Mutating a minibinder against a DUF2203 protein

The target was a DUF2203 domain-containing protein from Terriglobia.

Target sequence: MPRYFNLLEAEKLLPEVERLLRALIQAKEDYEANEAELSQINQRIALAGGMTPPRERIGQLRNRKDAAGRVLKTAFDQVREIGCQVKDLDTGLIDFPTLYRGKEVYLCWKLGENGIGYWHHVEDGFRGRRPIDSEFLANHRGEE

Starting binder: DALRRRARELYRIAVANRDEESIRFFKEFGDGPESGYYGSISDRDHALLLAVYVEAFLRRRRQ

Structure prediction before any mutation:
């Protein structure tokens, strides 16, 4: 069943959500760095006409990539259990579903912001987010 | 696309095996981007997460 948050509920979860988000960003960087080096090794082998692969280095890179992948899965599972949505791991965007005037909208938080100060319609995204004001506060609610 | 077809195949297998973690993940991806909480997640992040979950699922089957 979908979970909806009011502002207070979402803000109480921000420390845990931020920890998980930072773990996701780091694991993505680790995963992609090891994958990129593997790709460069494969390119060198192809250009050199089938040079002997550096098996030990390839094994190390694959192990590091796999470890980063497990961190990604574990952290992402925990974000899903909370019920918020990761929207962009490069900029660190998190949306919390909420009900505003009976319609689903998102409380919007970006890594580095103090608290949740914005909301947006589903179709508007981060670029269309609006400041939370007293009218919004009076007319939004959570629900489990 | 090919990733979403793959996710739907793995969802069916996850249901048959009663793999609750995989059922939840592949259901979201099997329904397409408009149907889940992550409908607007970037294509790059979506592909990364799918690759990670596919690999975890296949690893469990080999054991």
């Amino acid at each position: 069943m979908p979970r909806y948050f009011n502002l207070l509920e979402a803000e109480k979860l921000l420390p845990e959500v931020e920890r998980l988000l930072r773990a996701l960003i780091q694991a993505k960087e680790d995963y992609e760095a090891n994958e990129a080096e593997l790709s460069q090794i494969n390119q060198r082998i192809a250009l050199a006409g089938g040079m002997t692969p550096p098996r030990e280095r390839i094994g190390q890179l694959r192990n590091r990539k796999d470890a980063a992948g497990r961190v990604l899965k574990t952290a992402f599972d925990q974000v899903r259990e909370i019920g918020c949505q990761v929207k962009d791991l490069d900029t660190g965007l998190i949306d919390f579903p909420t009900l505003y005037r009976g319609k689903e909208v998102y409380l919007c938080w970006k890594l580095g912001e103090n608290g949740i100060g914005y909301w947006h319609h589903v179709e508007d995204g981060f670029r269309g987010r609006r400041p939370i004001d007293s009218e919004f506060l009076a007319n939004h609610r959570g629900e489990e | 696309d090919a990733l979403r077809r793959r996710a739907r195949e793995l969802y069916r297998i996850a249901v048959a095996n009663r793999d609750e973690e995989s059922i939840r993940f592949f259901k979201e991806f099997g329904d397409g981007p408009e149907s889940g909480y992550y409908g607007s997640i970037s294509d790059r992040d979506h592909a990364l997460l799918l690759a990670v979950y596919v690999e975890a699922f296949l690893r469990r089957r080999r054991q």

Every structure and binding effect described here was computed rather than measured.

Once Arg44→Lys and Arg60→Lys were made, the binder was predicted to grip the target about as tightly as the starting design. Position 44 lost its salt bridge to target Glu32, while position 60 moved clear of the similarly charged target Lys73. These effects may have cancelled, and the starting design remained the parent sequence.

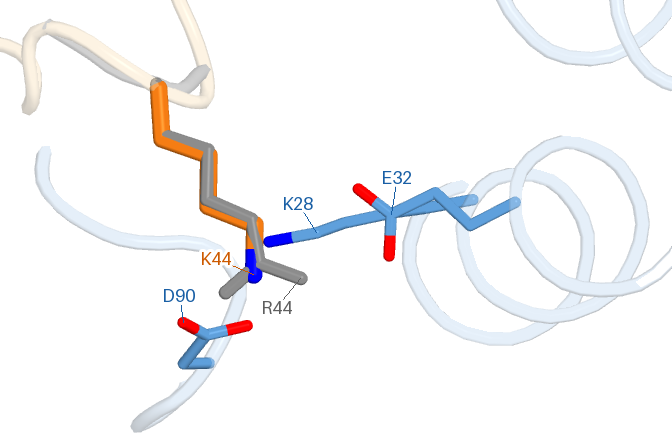
Arg44→Lys near target Lys28, Glu32 and Asp90, with the old side chain gray, the new one orange and target residues blue. Dashes in these pictures mark polar contacts in a single prediction; the discussion ignores those that don't recur across predictions.

With Leu49→Phe and Leu50→Phe, both in the binder's third helix, predicted binding came out stronger. Leu49 had touched only target Phe76, whereas Phe49 also reached Leu24, Leu72 and Leu89. Position 50 stayed off the interface, so the larger ring filling a hydrophobic patch was the likelier cause, though neither mutation was tested alone. Both joined the parent sequence.

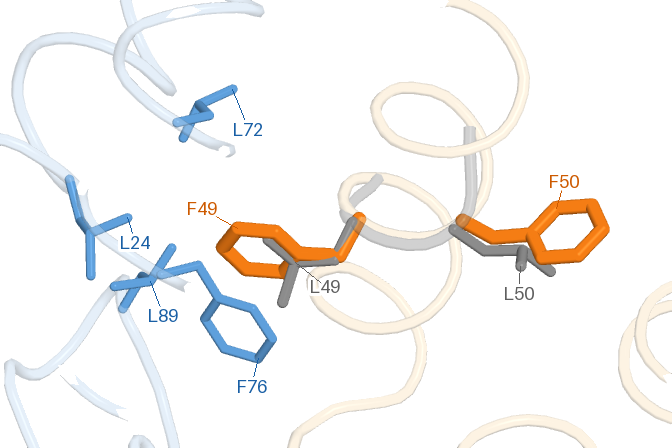
Leu49→Phe and Leu50→Phe with target Leu24, Leu72, Phe76 and Leu89.

With Tyr53→His, the computed affinity rose. The tyrosine had lain against target Lys73, Phe76 and Asp77, hydrogen bonding to the aspartate, and histidine kept only Lys73. However, Ile41 in the binder's loop gained contact with target Phe76 and Val86, so the smaller ring may have let the loop settle closer. His53 was carried forward.

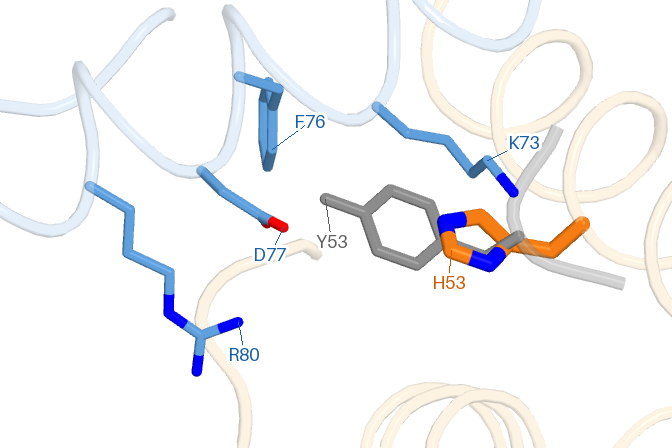
Tyr53→His with target Lys73, Phe76, Asp77 and Arg80.

A binder carrying Ser42→Pro and Ala56→Leu underperformed the parent sequence by a wide margin in the predictions. Ser42, in the loop, had formed a backbone hydrogen bond with Lys87 on a target strand. Proline, which has no backbone NH, merely rested against Val86 and Lys87. Leu56 pressed against target Arg70 and Lys73, where alanine had only grazed Lys73. Either the lost bond or the added bulk could have been responsible.

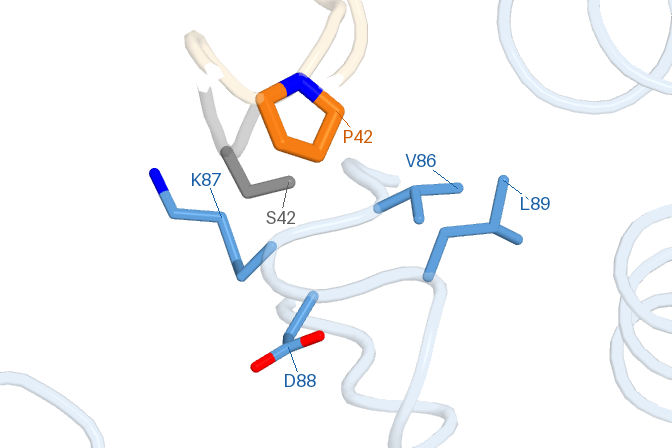
Ser42→Pro with target Val86, Lys87, Asp88 and Leu89.

With Val52→Leu and Ala56→Leu installed, the design was modelled as a far inferior binder. Val52 had nestled against Tyr31, Gly69 and Lys73 on the target's helices, but leucine retained only Gly69. Leu56 again leaned on target Lys73. The longer side chains may have propped the helices apart.

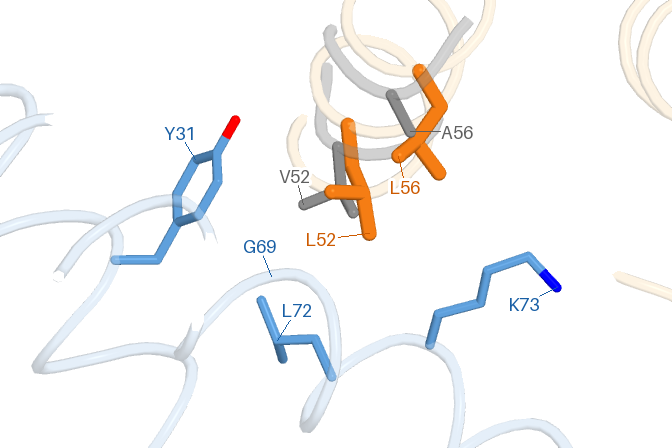
Val52→Leu and Ala56→Leu with target Tyr31, Gly69, Leu72 and Lys73.

Once Tyr38→Arg and Asp45→Val were made, the expected grip was far looser, and the binder could not be placed reliably on the target. Loop residue Tyr38 had touched target Phe76. Asp45 had formed a salt bridge with target Lys28 and a hydrogen bond to the backbone of Leu89. Valine can make neither bond, and arginine brought charge to a hydrophobic contact, so both mutations were suspects.

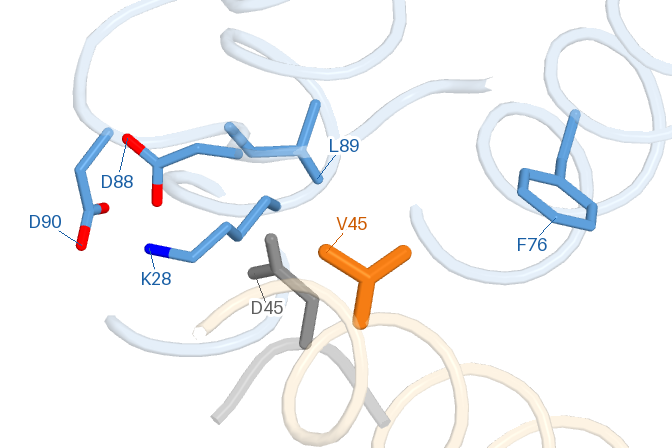
Asp45→Val with target Lys28, Phe76, Asp88, Leu89 and Asp90.

With Ile41→Glu and Val52→Asn, predicted binding came out much weaker, again without a trustworthy bound structure. Ile41 had covered target Phe76 and Val86, and Val52 had sat by Tyr31 and Gly69. Burying polar groups at such largely nonpolar sites would probably cost them their water with little in return.

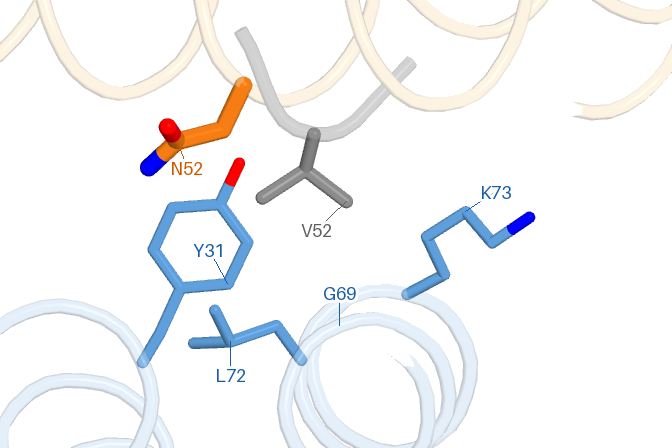
Val52→Asn, laid onto the earlier design's pose, with target Tyr31, Gly69, Leu72 and Lys73.

With Tyr38→Pro, the modelled affinity fell sharply. Position 38 lost touch with target Phe76, and the backbone bond between binder Ser42 and target Lys87 disappeared too. Proline restricts the backbone, so it may have reshaped the loop as well as removing an aromatic ring.

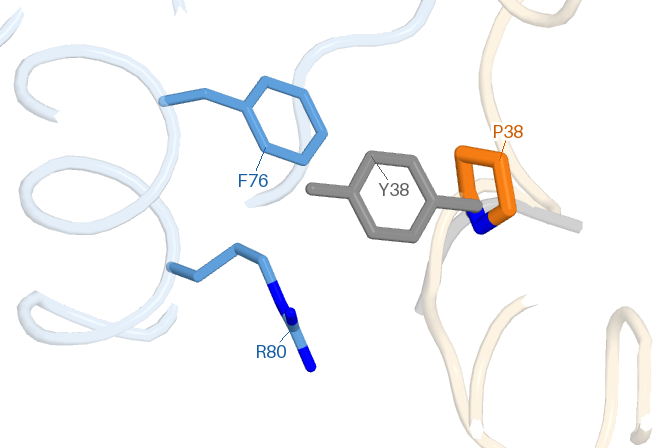
Tyr38→Pro with target Phe76 and Arg80.

The Leu48→Val variant was predicted to underperform the parent sequence. From the third helix, Leu48 had spanned target Lys28, Tyr31 and Leu72, while valine reached only Tyr31. Being hydrophobic was apparently not enough here without leucine's length.

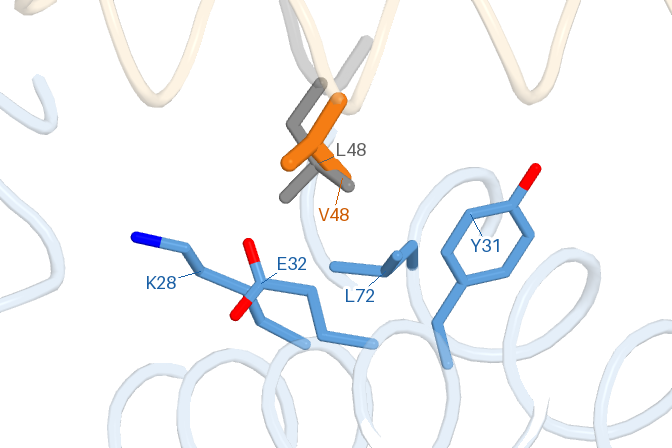
Leu48→Val with target Lys28, Tyr31, Glu32 and Leu72.

With Glu28→Asn installed, the calculations gave an inferior binder. Glu28, in the binder's second helix, had formed a salt bridge with target Arg80. The shorter, neutral asparagine found no lasting partner, which suggested that the charge pair was useful.

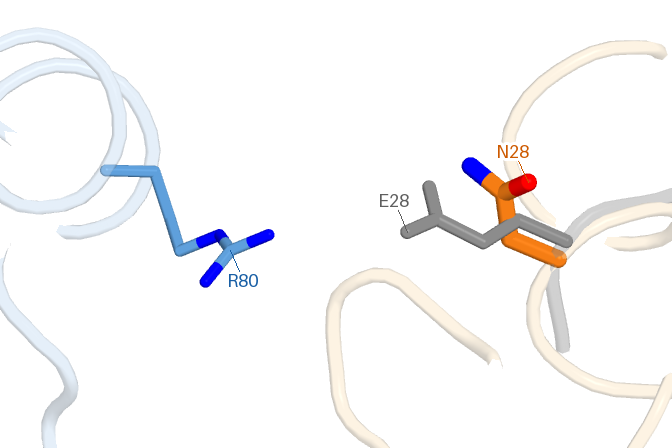
Glu28→Asn with target Arg80.

Once His46→Arg and Arg59→Ala were made in the third helix, the binder was predicted to grip more tightly. Neither residue at position 46 engaged the target, and Ala59 gave up the arginine's salt bridge to target Asp66. The contacts did not explain the gain. Both mutations entered the parent sequence.

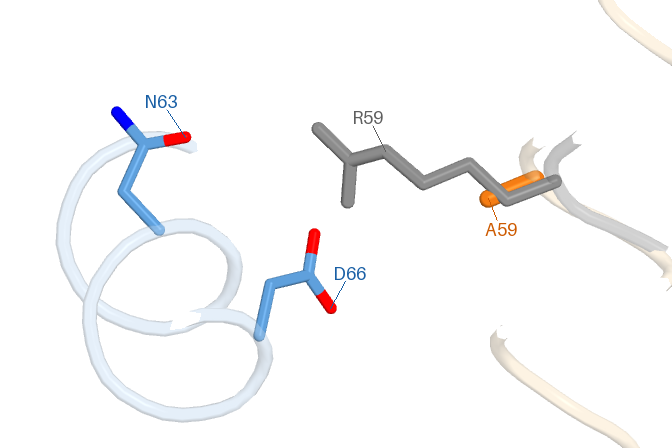
Arg59→Ala with target Asn63 and Asp66.

With Tyr38→Pro in this updated parent sequence, computed binding came out weaker. This time proline kept contact with target Phe76, but neighboring binder residue Tyr37 lost its hydrogen bond to the backbone of target Cys84 and its contact with Gln85. A distorted loop was again a plausible cause.

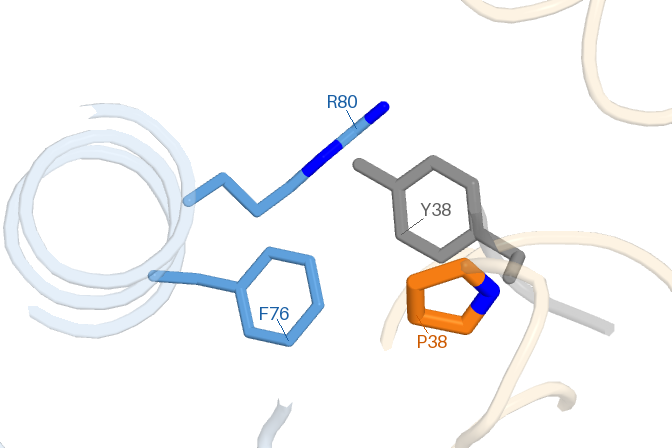
Tyr38→Pro with target Phe76 and Arg80.

With Gly30→Ala and Tyr38→Pro, the predicted affinity fell. Position 30, in the second helix, was out of contact before and after. Pro38 touched target Arg80 as well as Phe76, yet binder Tyr37 lost the same interactions as in the previous step.

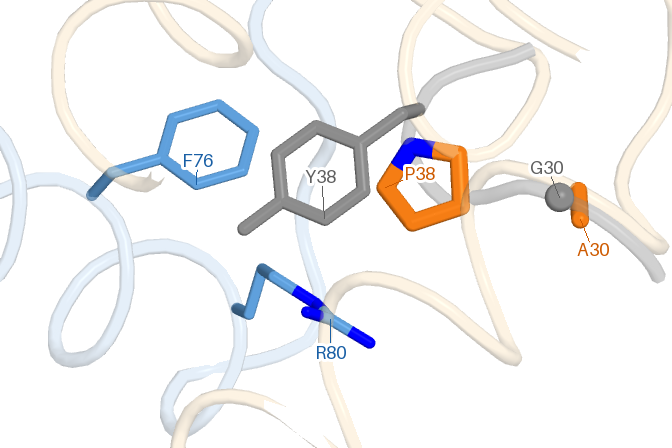
Tyr38→Pro and Gly30→Ala with target Phe76 and Arg80.

A binder carrying Tyr38→Pro and Arg62→Ala also underperformed the parent sequence in the modelling. Position 62, at the end of the third helix, never engaged the target. Pro38 met target Phe76 and Arg80, and binder Tyr37 once more let go of Cys84 and Gln85, pointing to the proline as the cause.

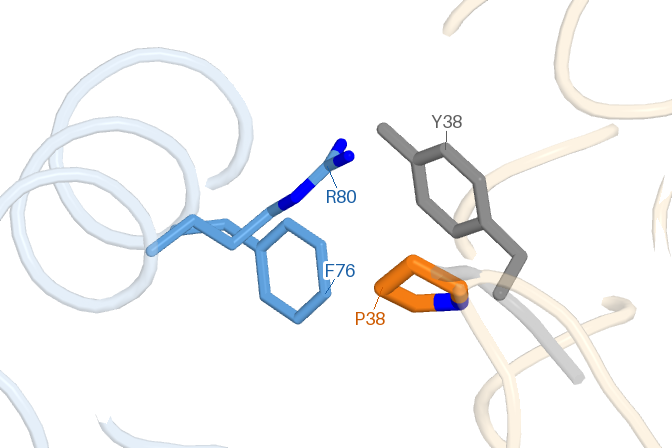
Tyr38→Pro with target Phe76 and Arg80.

With Arg12→Glu and Arg62→Ala installed, the design was predicted to be a roughly equivalent binder. Neither position 12, in the first helix, nor position 62 had a stable target contact before or after, which probably explained why even a charge reversal mattered little. The parent sequence stayed as it was.

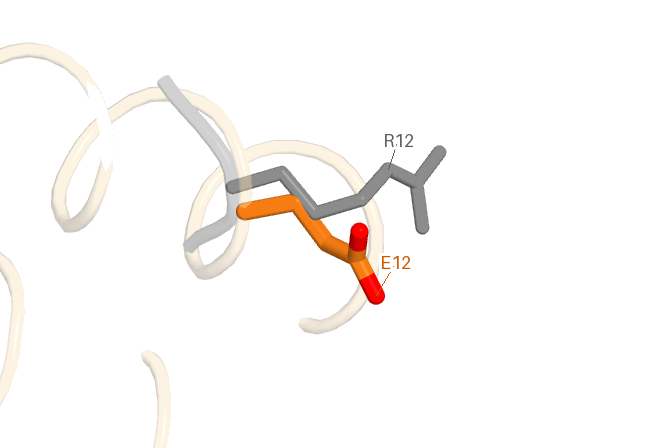
Arg12→Glu, with no target residue close enough to draw.

Once Phe49→Gly and Glu55→His were made, the predicted grip was far looser. Glycine scarcely reached target Phe76, where the ring had covered both Leu72 and Phe76. His55 hydrogen bonded to target Asp66 but gave up the glutamate's hydrogen bond to Tyr31 and salt bridge to Lys65. Binder Tyr37 lost contacts as well. An emptied hydrophobic patch, a helix loosened by glycine and the lost polar bonds could all have contributed.

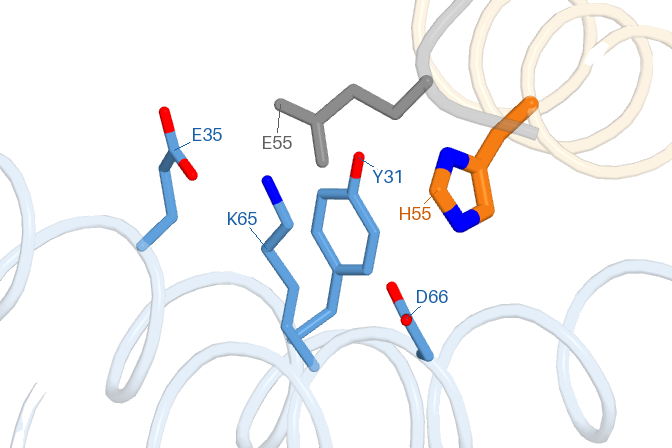
Glu55→His with target Tyr31, Glu35, Lys65 and Asp66.

With Ile41→Phe and Glu55→Gln, modelled binding came out weaker. Phe41 added target Lys87 and Leu89 to the isoleucine's contacts, but binder Tyr37 and Ser42 lost their hydrogen bonds to the target backbone, perhaps because the ring crowded the loop. Gln55 only brushed target Asp66, abandoning Tyr31 and Lys65. This step could not separate the two effects.

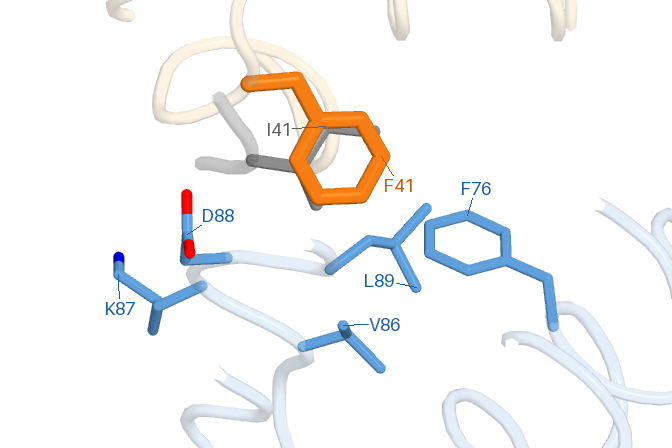
Ile41→Phe with target Phe76, Val86, Lys87, Asp88 and Leu89.

The best design overall carried His46→Arg, Leu49→Phe, Leu50→Phe, Tyr53→His and Arg59→Ala. It was predicted to bind far better than the starting design, with a confidently modelled interface.

Final binder: DALRRRARELYRIAVANRDEESIRFFKEFGDGPESGYYGSISDRDRALFFAVHVEAFLARRRQ

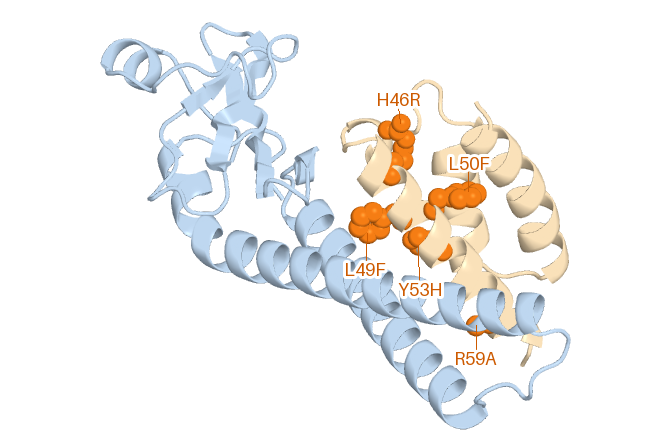
The final complex, with the target pale blue, the binder pale orange and side chains that differ from the start as orange spheres.

For this target, the predictions favored a closely fitted hydrophobic center on the binder's third helix: leucine at 48 reaching target Tyr31 and Leu72, phenylalanine at 49 over Leu72 and Phe76, and compact valine at 52 against Gly69. Histidine was preferred to tyrosine at 53, and both variants that enlarged Ala56 fared badly. In the binder's loop, they favored tyrosines at 37 and 38, isoleucine at 41, and a backbone at 42 free to hydrogen bond with target Lys87.

Around that center, the favored design set acidic residues against the target's basic ones: Glu28 with Arg80, Asp45 with Lys28 and Glu55 with Lys65. Only Glu28 was tested alone, and the salt bridge from binder position 59 appeared dispensable. The predictions argued against proline at 38 and shortening Leu48. Less certainly, since these mutations came in pairs, they disfavored proline at 42, glycine at 49, and polar or bulkier residues at 41 and 52.